The starting design was a 118-residue nanobody modelled against nicotinamide-nucleotide adenylyltransferase from Thermoplasmata. It sat with CDR3 reaching in among the target's strands, loops and helices, while CDR1, CDR2 and part of the framework lay against the surrounding surface. The structures and every change in binding described here came from prediction, not measurement.

Target sequence: MIVLFIGRFQPFHKGHLEVIKLYASKAEKILIGVGSAQYHHTLDNPFTYEERREMIRKSLEAEGIENFEIYPINDIHDYQRWVDHVASSLPKFDLVIARNPTTLKLFENKGYKVEKLPLLGGKDCRGSVIRKRMAEGKEWKHLVPAEVARYIEEIDGLSRIRQFYNSLLN

Starting nanobody: EVQLVESGGGLVQPGGSLRLSCAASGFIIGLYWMSWVRQAPGKGLEWIGRIDAGGTTDYNPSLKSLVTISRDNSKNTLYLQMNSLRAEDTATYYCARQDDYDPLDDYWGQGTTVTVSS

The predicted pose of the binder on its target:
């Protein structure tokens, strides 16, 4: 069974990691689709696809998870074509796991098997909350895998995010 | 609690104009990609356009000349200006917020209905 997990991973966080850990033990392989892959250096999408891929890869390797592949999925802004676009961007998959009802409905309407994910990692373990904490100087590292925190510091990601938030608030 | 409430819909004659509003609560709209999406009776969802956190707009090419998306961060409100309305623009119009988890939108308003008829 090959599982598809789609996310934006801005950044990759512990909730994402718990999903992958849950399915990696059951699946032959997990395909990780990084959505909105063409967008970066914006307030809501601060990190590039390559940066997100490295955060994911390093975190999964640190957990001893080896049965994954990471692929970019560019936005096309066309709900009718979106599922076929995703499928053409990836190897074959058997099951789509997602939390978003729109994603589940679109894949199910095209005949794919879907599973709805519970919210994992707690209520604060969400991209928008993590990015806001980074911008405000609040504690955030406990919401992400250690490799993500290290990588964000290495690339000076806090300065990048704070620059965008300061521009908005001015 | 995240809420999106659309308003401003109604009956309008062909060639008319209408401005829709989307009042947001429970989050700051200026921190998210916000979209307008519509669904005509018996049809699928049609993306209209979006405004990103930096204020840059992007539109469905087939609608670009007819619509303008703007927002007022001080009122936490998103707007859709529609001009030169046609019968085919009859639809329920939704505002939506981009998901933190998934590239598609996760929070949708209830919608406001626009009917273009003489």
């Amino acid at each position: 069974m090959i599982v598809l997990f789609i996310g934006r991973f801005q950044p990759f966080h512990k909730g994402h990691l718990e999903v992958i850990k849950l399915y990696a033990s059951k699946a032959e392989k997990i395909l990780i689709g990084v959505g909105s892959a063409q967008y970066h250096h914006t307030l809501d999408n601060p990190f590039t696809y390559e940066e997100r891929r490295e955060m994911i890869r390093k975190s999964l390797e640190a957990e001893g998870i080896e049965n994954f592949e990471i692929y970019p999925i560019n936005d096309i802004h066309d709900y009718q074509r979106w599922v076929d676009h995703v499928a053409s961007s990836l190897p074959k998959f058997d099951l789509v796991i997602a939390r978003n009802p729109t994603t589940l409905k679109l894949f199910e309407n095209k005949g794919y098997k879907v599973e709805k994910l519970p919210l994992l990692g707690g209520k604060d373990c969400r991209g928008s909350v993590i990015r806001k904490r980074m911008a405000e100087g609040k504690e955030w590292k406990h919401l992400v895998p250690a490799e993500v925190a290290r990588y964000i510091e290495e690339i000076d990601g806090l300065s990048r995010i704070r620059q965008f938030y300061n521009s908005l608030l001015n | 609690e995240v809420q999106l409430v659309e308003s401003g819909g109604g009956l309008v004659q062909p060639g008319g104009s209408l401005r829709l509003s989307c009042a947001a609560s429970g989050f700051i709209i200026g921190l998210y990609w916000m979209s307008w999406v519509r669904q005509a009776p018996g049809k699928g969802l049609e993306w209209i356009g979006r405004i990103d956190a930096g204020g840059t707009t992007d539109y469905n090419p087939s609608l670009k000349s007819l619509v303008t998306i703007s927002r007022d961060n001080s009122k936490n409100t998103l707007y859709l200006q529609m001009n030169s309305l046609r019968a085919e623009d009859t639809a329920t119009y939704y505002c939506a917020r981009q998901d933190d988890y998934d590239p598609l939108d996760d929070y949708w308003g209830q919608g406001t209905t626009v009917t273009v008829s003489s």

Numbering runs sequentially along each chain, not by an antibody scheme. In CDR3, Tyr101 rested against target Phe5, His13 and His16, Pro103 and Leu104 added nonpolar packing, and Asp100 formed salt bridges with target Arg8 and Arg131. The binder's Trp33 and Arg50 met target Tyr39, and its framework gathered around target Tyr79. Each mutant was compared with the parent sequence, meaning the best design up to that point.

## Mutant 1: positions 28 and 105

With Ile28Glu in CDR1 and Asp105Asn in CDR3, the design ranked far higher. Ile28 had lacked a steady partner, whereas Glu28 formed a salt bridge with target Lys132. Asn105 kept the hydrogen bonds to target Tyr79 and Asn100, and its backbone also reached target Thr102. The new charge pair and the neutral amide may both have helped. Both swaps entered the parent sequence.

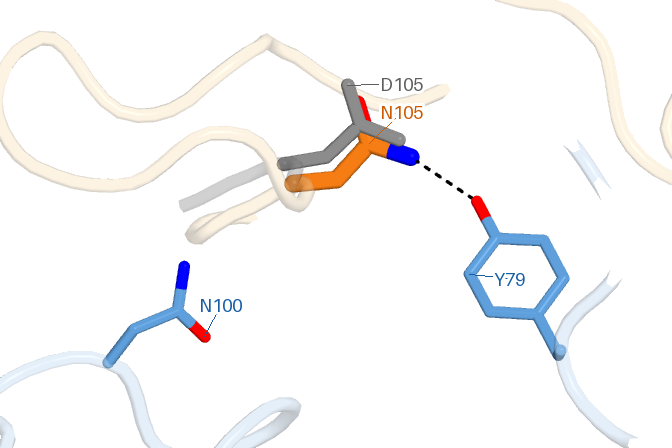
Asp105Asn, with the old side chain in gray, the new one in orange, and target Tyr79 and Asn100 in blue. These views use one predicted model apiece and draw its polar contacts as dashes; the text counts only contacts that most of the models share.

## Mutant 2: positions 52 and 103

Asp52Leu in CDR2 and Pro103Tyr in CDR3 made the modelled interaction much weaker. No reliable pose emerged, so the new contacts were unknown. Pro103 had fitted against target Ile6, Gly7, Arg8 and Gly35, where tyrosine may have been too bulky. Any relief from removing Asp52's charge beside target Asp44 did not compensate.

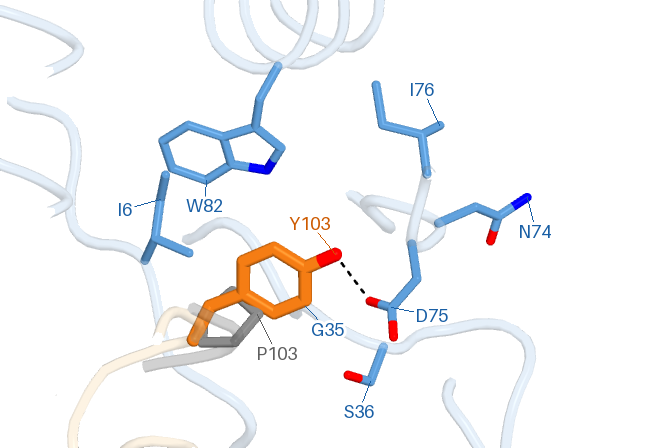
Pro103Tyr among target Ile6, Gly35, Asp75 and Trp82.

## Mutant 3: positions 53, 99 and 101

The mutant carrying Ala53Gly in CDR2, with Asp99Gly and Tyr101Trp in CDR3, was predicted to bind more tightly. Trp101 kept tyrosine's contacts and added target His13, Gly15, Val19, Arg99 and Leu119, suggesting that the larger ring filled the pocket better. Gly53 traded packing for a backbone hydrogen bond to target Asp44, while Gly99 let go of target Asn100. All three swaps were carried forward.

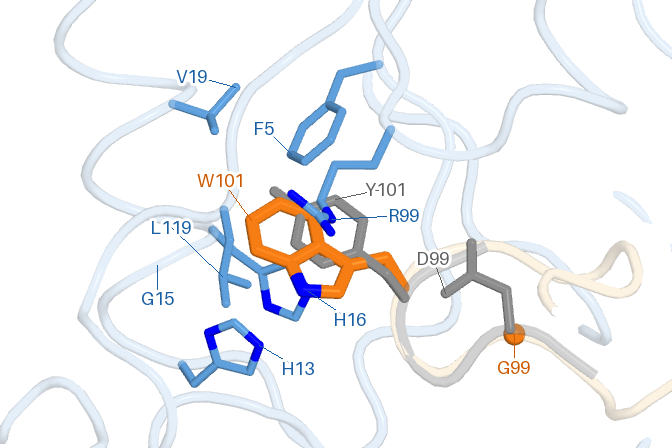
Tyr101Trp and Asp99Gly with target Phe5, His13, His16 and Val19.

## Mutant 4: positions 50 and 106

Pairing Arg50Gly in CDR2 with Asp106Ile in CDR3 ranked far lower. Arg50 had lain against target Tyr39 and hydrogen-bonded to it, and glycine had no side chain to do either job. Ile106 gained packing with target Asn100 and Pro101, apparently too little to make up the loss.

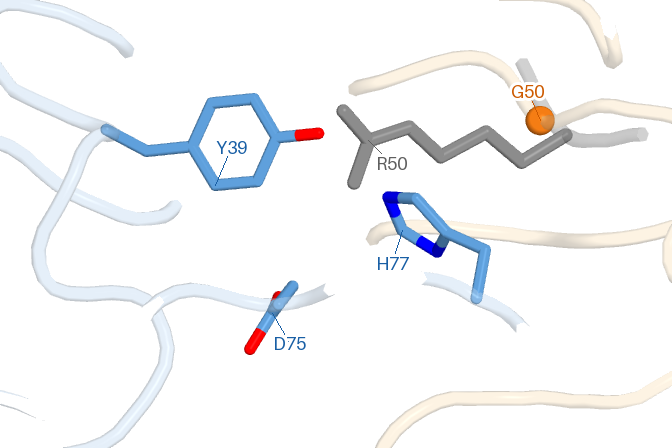
Arg50Gly beside target Tyr39, Asp75 and His77.

## Mutant 5: positions 53 and 104

Predicted binding became much weaker with Gly53Phe in CDR2 and Leu104Val in CDR3. Phe53 touched target Thr42, Leu43 and Leu168 but gave up the backbone hydrogen bond to target Asp44. The shorter Val104 still met target Trp82 and Thr102 but no longer reached Thr103. Either loss could have mattered.

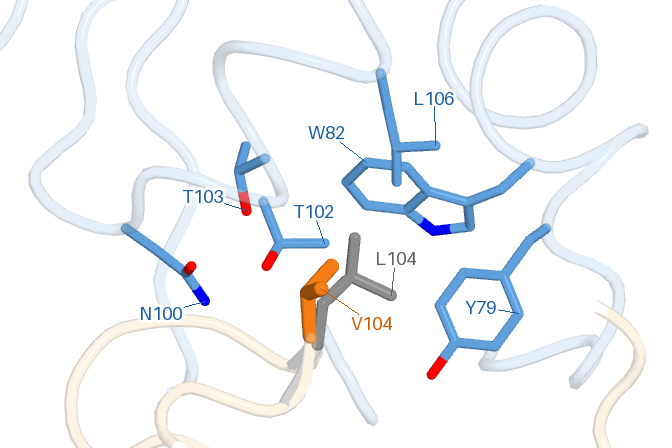
Leu104Val near target Trp82, Thr102 and Thr103.

## Mutant 6: positions 33, 53, 56 and 99

Trp33Ala in CDR1 and Thr56Arg in CDR2, together with the reversions Gly53Ala and Gly99Asp, ranked higher. Arg56 reached the backbone of target His41, where threonine had made no lasting contact. Ala53 packed against target Leu43 and Asp44 while keeping its backbone hydrogen bond, and Asp99 regained target Asn100.

Ala33 gave up most of tryptophan's contacts, but binder Arg50 gained a salt bridge to target Asp44, perhaps because removing the ring made room. This mutant became the parent sequence.

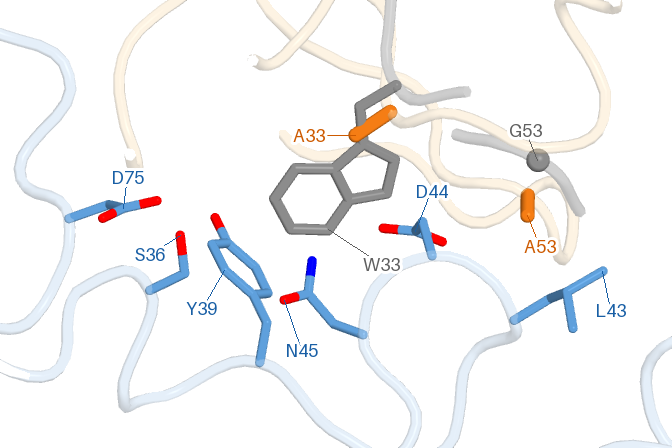
Gly53Ala and Trp33Ala with target Tyr39, Leu43 and Asp44.

## Mutant 7: positions 53 and 98

After Ala53Arg in CDR2 and Gln98Glu in CDR3, the modelled interaction got much weaker. Both made salt bridges, Arg53 with target Asp44 and Glu98 with target Arg8. However, Arg53 also approached the positive target Arg131, the pose shifted, and CDR1 lost its bonds to target Lys132 and Ser128. The new charge pairs seemed to come at the expense of the wider fit.

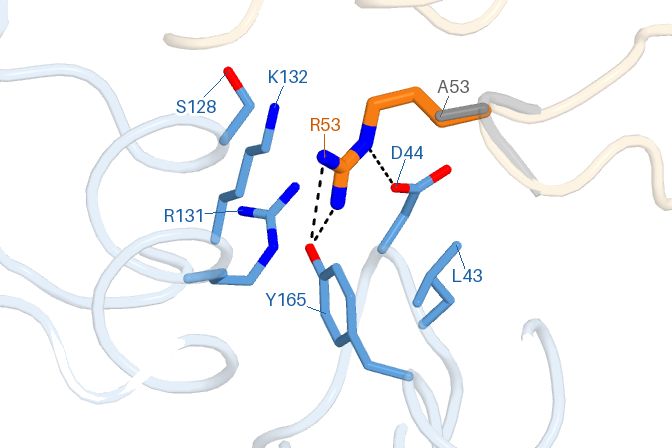
Ala53Arg near target Asp44, Arg131 and Tyr165, with the old binder laid onto the new pose.

## Mutant 8: positions 31, 100, 101 and 106

Leu31Val in CDR1, plus Asp100Asn, Trp101Pro and Asp106Glu in CDR3, ranked lower. Proline, lacking both a large ring and a backbone NH, lost tryptophan's pocket contacts and the backbone hydrogen bond with target Arg8. Binder Asn100 lost aspartate's bonds to target Ser128 and Arg131. These losses probably outweighed Val31's new packing with target Leu43 and Glu106's hydrogen bond to target Asn100.

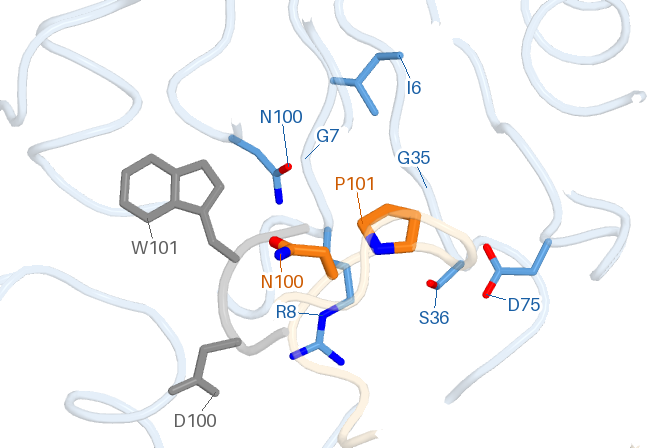
Trp101Pro and Asp100Asn near target Arg8, Gly35 and Ser36, with the old binder overlaid on the new pose.

## Mutant 9: positions 31, 32, 100 and 102

The combination of Leu31Arg, Tyr32Lys, Asp100Gln and Asp102Ser was predicted to bind far more weakly. It put positive CDR1 side chains against an already positive target helix: Arg31 sat beside target Lys132, whose salt bridge with binder Glu28 disappeared. In CDR3, Gln100 still bonded to target Ser128 but could not pair charges with Arg131, and Ser102 lost target Thr103. A poorer charge match was a likely cause.

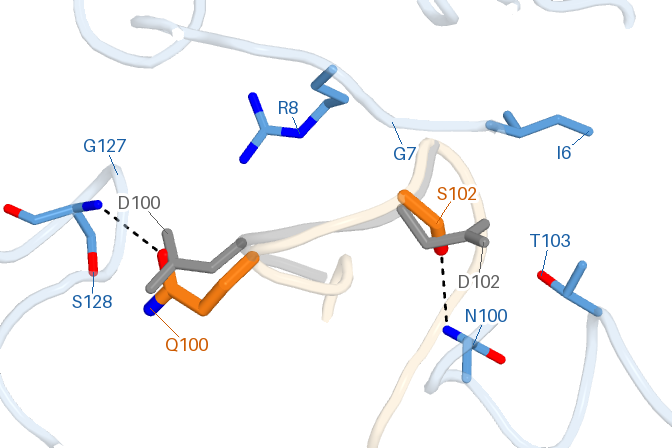
Asp100Gln and Asp102Ser with target Asn100, Thr103 and Ser128.

## Mutant 10: positions 30, 50, 52 and 106

Gly30Ala, Arg50Leu, Asp52Ile and Asp106Glu weakened the modelled interaction. Ala30 in CDR1 and Glu106 in CDR3 only grazed the target, as their predecessors had. In CDR2, Ile52 removed a like charge near target Asp44, but Leu50 could keep neither arginine's salt bridge to that residue nor its hydrogen bond to target Tyr39, plausibly the greater cost.

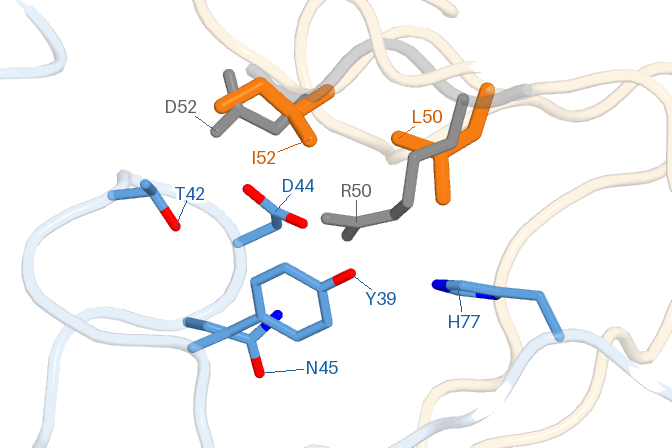
Arg50Leu and Asp52Ile beside target Tyr39, Thr42 and Asp44.

## Mutant 11: positions 33, 100, 104 and 105

With Ala33Ser in CDR1 and Asp100Ser, Leu104Met and Asn105Asp in CDR3, the design ranked far lower. Ser33 gained hydrogen bonds to target Asp44, but the small, neutral Ser100 lost the hold on target Ser128 and Arg131, a likely source of the drop. Met104 exchanged target Thr103 for Tyr79. Asp105 kept asparagine's contacts, so they revealed nothing about its share.

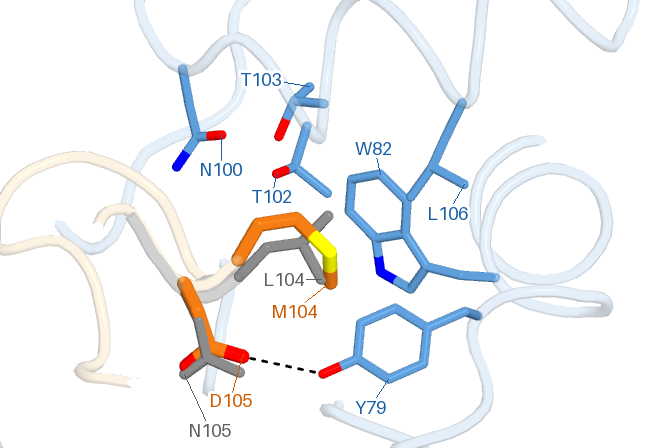
Leu104Met and Asn105Asp with target Tyr79, Trp82 and Thr102.

## Mutant 12: positions 52, 102, 103 and 104

Asp52Pro in CDR2 and the CDR3 run of Asp102Ile, Pro103Leu and Leu104Ile gave much weaker predicted binding. Pro52 still touched target Thr42, but Leu103 lost proline's packing with target Ile6, Arg8 and Gly35, and neither isoleucine held target Thr103. This stretch appeared to need particular shapes and polar groups more than extra hydrophobicity.

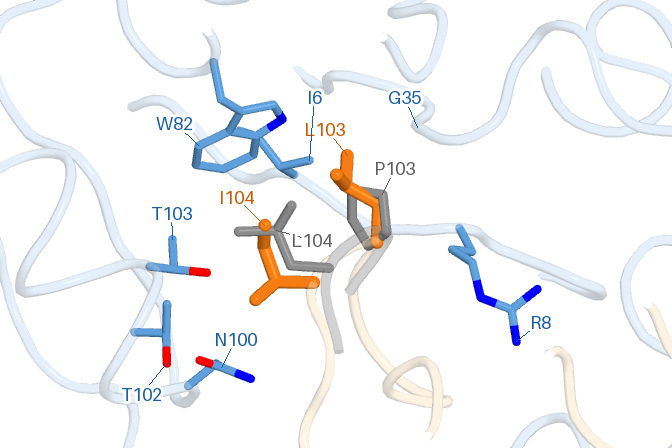
Pro103Leu and Leu104Ile among target Ile6, Gly35, Trp82 and Thr103.

## Mutant 13: positions 98, 100 and 104

The CDR3 swaps Gln98Arg, Asp100Ser and Leu104Ile ranked far below the parent sequence. Arg98 found a salt bridge with target Asp75 but placed a positive charge near target Arg8, where neutral glutamine had packed. Ser100 again lost target Arg131, and Ile104 lost target Thr103. Making the loop more positive probably suited this arginine-rich site poorly.

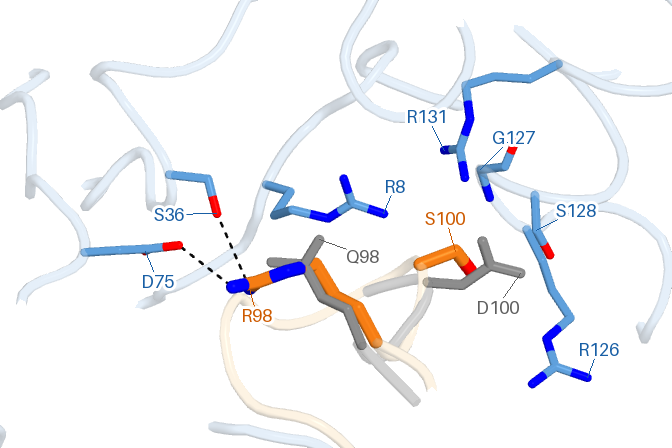
Gln98Arg and Asp100Ser near target Arg8, Asp75, Ser128 and Arg131.

## Mutant 14: positions 28, 33, 56 and 104

The modelled interaction got much weaker with Glu28Ser, Ala33Val, Arg56Ser and Leu104Ile, spread over all three CDRs. The short serines lost the links to target Lys132 and His41, and Ile104 again missed target Thr103. Val33 leaned on target Asp44 while binder Arg50 lost its salt bridge there, consistent with competition for space.

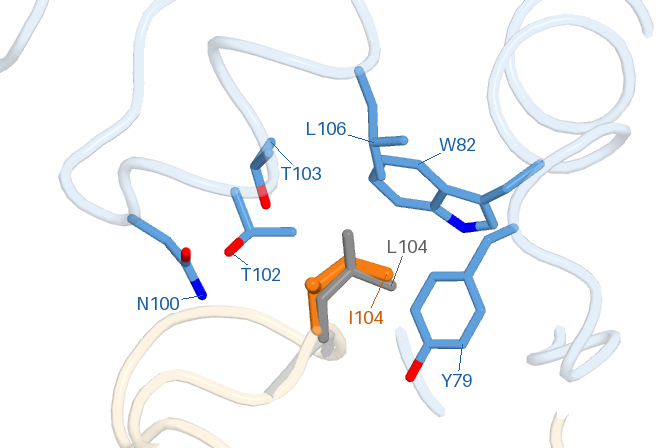
Leu104Ile with target Tyr79, Trp82, Thr102 and Thr103.

## Mutant 15: positions 56 and 102

Arg56Tyr in CDR2 with Asp102Gln in CDR3 ranked lower. Tyr56 did not replace arginine's hydrogen bond to target His41. Gln102 kept aspartate's contacts and added the backbone of target Ile6, while binder Asp100 switched its salt bridge from target Arg131 to Arg126. These mixed changes did not clearly explain the result.

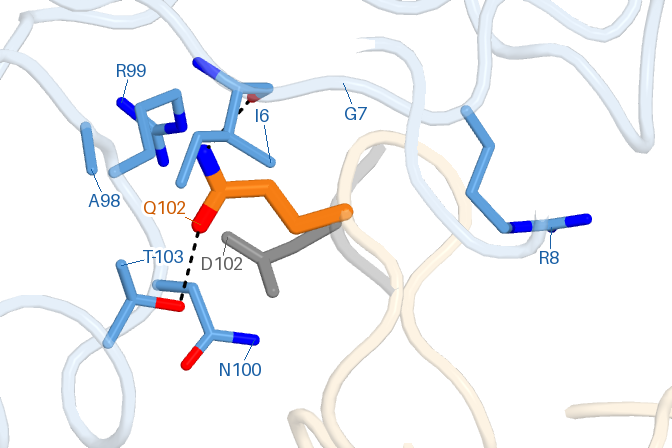
Asp102Gln beside target Ile6, Asn100 and Thr103.

## Mutant 16: positions 32, 99 and 102

A mutant with Tyr32Leu in CDR1 and Asp99Gln and Asp102Tyr in CDR3 was predicted to bind more weakly. Leucine lost tyrosine's hydrogen bond to target Ser128, and Gln99 lost the one to target Asn100. Tyr102 traded target Thr103 for Ala98 and the backbone of Arg99. The lost polar contacts may have outweighed the gains.

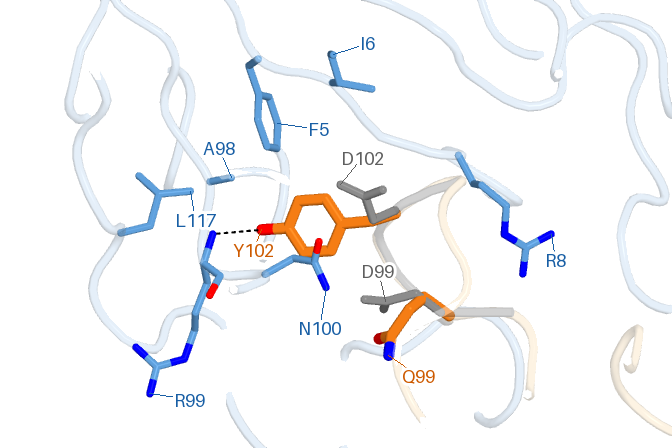
Asp102Tyr and Asp99Gln with target Arg8, Ala98, Arg99 and Asn100.

## Mutant 17: positions 56, 99, 101 and 102

Arg56Asn in CDR2, with Asp99Gly, Trp101Phe and Asp102Glu in CDR3, left the ranking about level. Phe101 preserved much of the aromatic packing, though not with target Gly15 or Val19. The longer Glu102 kept target Thr103 and bonded to the backbone of target Arg99 and Asn100, possibly offsetting the hydrogen bonds lost at binder positions 56 and 99. The parent sequence was retained.

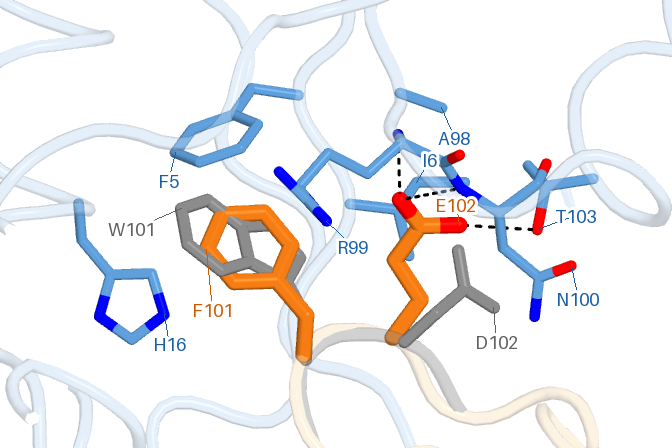
Trp101Phe and Asp102Glu among target Phe5, His16, Arg99 and Thr103.

## Mutant 18: positions 50, 98, 103 and 105

Arg50Asn in CDR2, with Gln98Phe, Pro103Gly and Asn105Asp in CDR3, ranked far lower. The nanobody took a different pose, with position 50 moving from target Tyr39 to Tyr79, and position 105 from target Tyr79 to Ser128. Losing arginine's reach, glutamine's hydrogen bonds and proline's rigidity together probably left too little to hold the original arrangement.

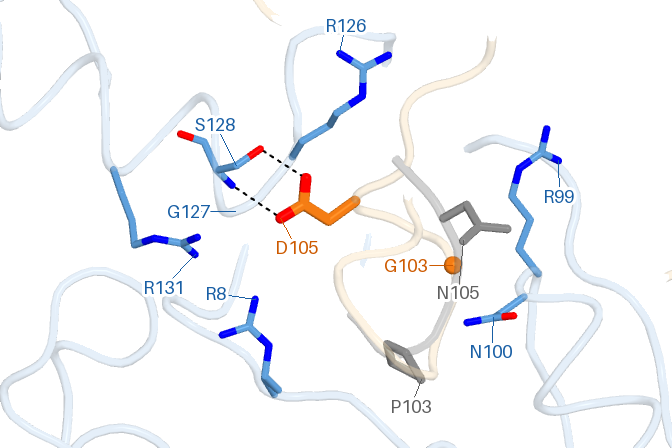
Asn105Asp and Pro103Gly near target Arg99, Asn100, Arg126 and Ser128, with the old binder laid onto the new pose.

## What this target wants from a binder

Mutant 6 was the best design overall and ranked far higher than the start. Its net swaps were Ile28Glu, Trp33Ala, Thr56Arg, Tyr101Trp and Asp105Asn.

Final nanobody: EVQLVESGGGLVQPGGSLRLSCAASGFEIGLYAMSWVRQAPGKGLEWIGRIDAGGRTDYNPSLKSLVTISRDNSKNTLYLQMNSLRAEDTATYYCARQDDWDPLNDYWGQGTTVTVSS

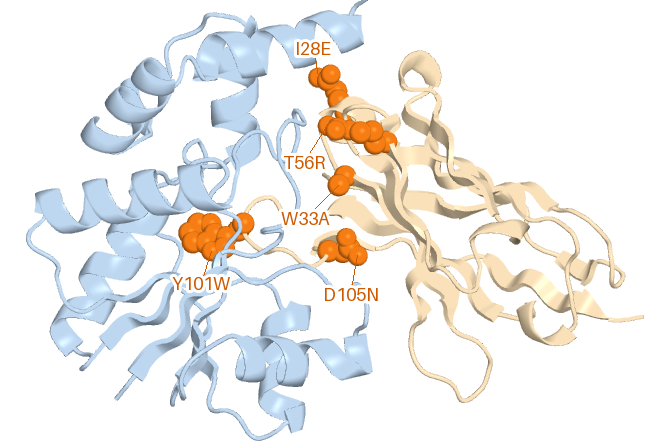
The whole final complex, with the target in pale blue, the binder in pale orange and the side chains that differ from the start as orange spheres.

Every mutant combined swaps, so the preferences at single positions are inferences. CDR3 carried the core of the interface. There the predictions favored an aromatic ring at 101, with tryptophan making the broadest contact, and aspartate at 100 facing target Ser128 and Arg131. They also favored neutral amides at 98 and 105, an acid at 102, compact proline at 103, and leucine at 104 to span target Trp82, Thr102 and Thr103. Position 99 accepted aspartate or glycine.

Around that core, the predictions favored glutamate at 28 for target Lys132, tyrosine at 32 for target Ser128, and arginine at 50 for target Tyr39 and Asp44. Small residues suited 33 and 53, while arginine at 56 looked useful but replaceable.

They disfavored positive charges beside target Arg8, Arg131 or Lys132, bulky side chains at binder positions 53 and 103, and valine, isoleucine or methionine at 104. New contacts generally did not raise the ranking when they came with the loss of the CDR3 anchors or of Arg50.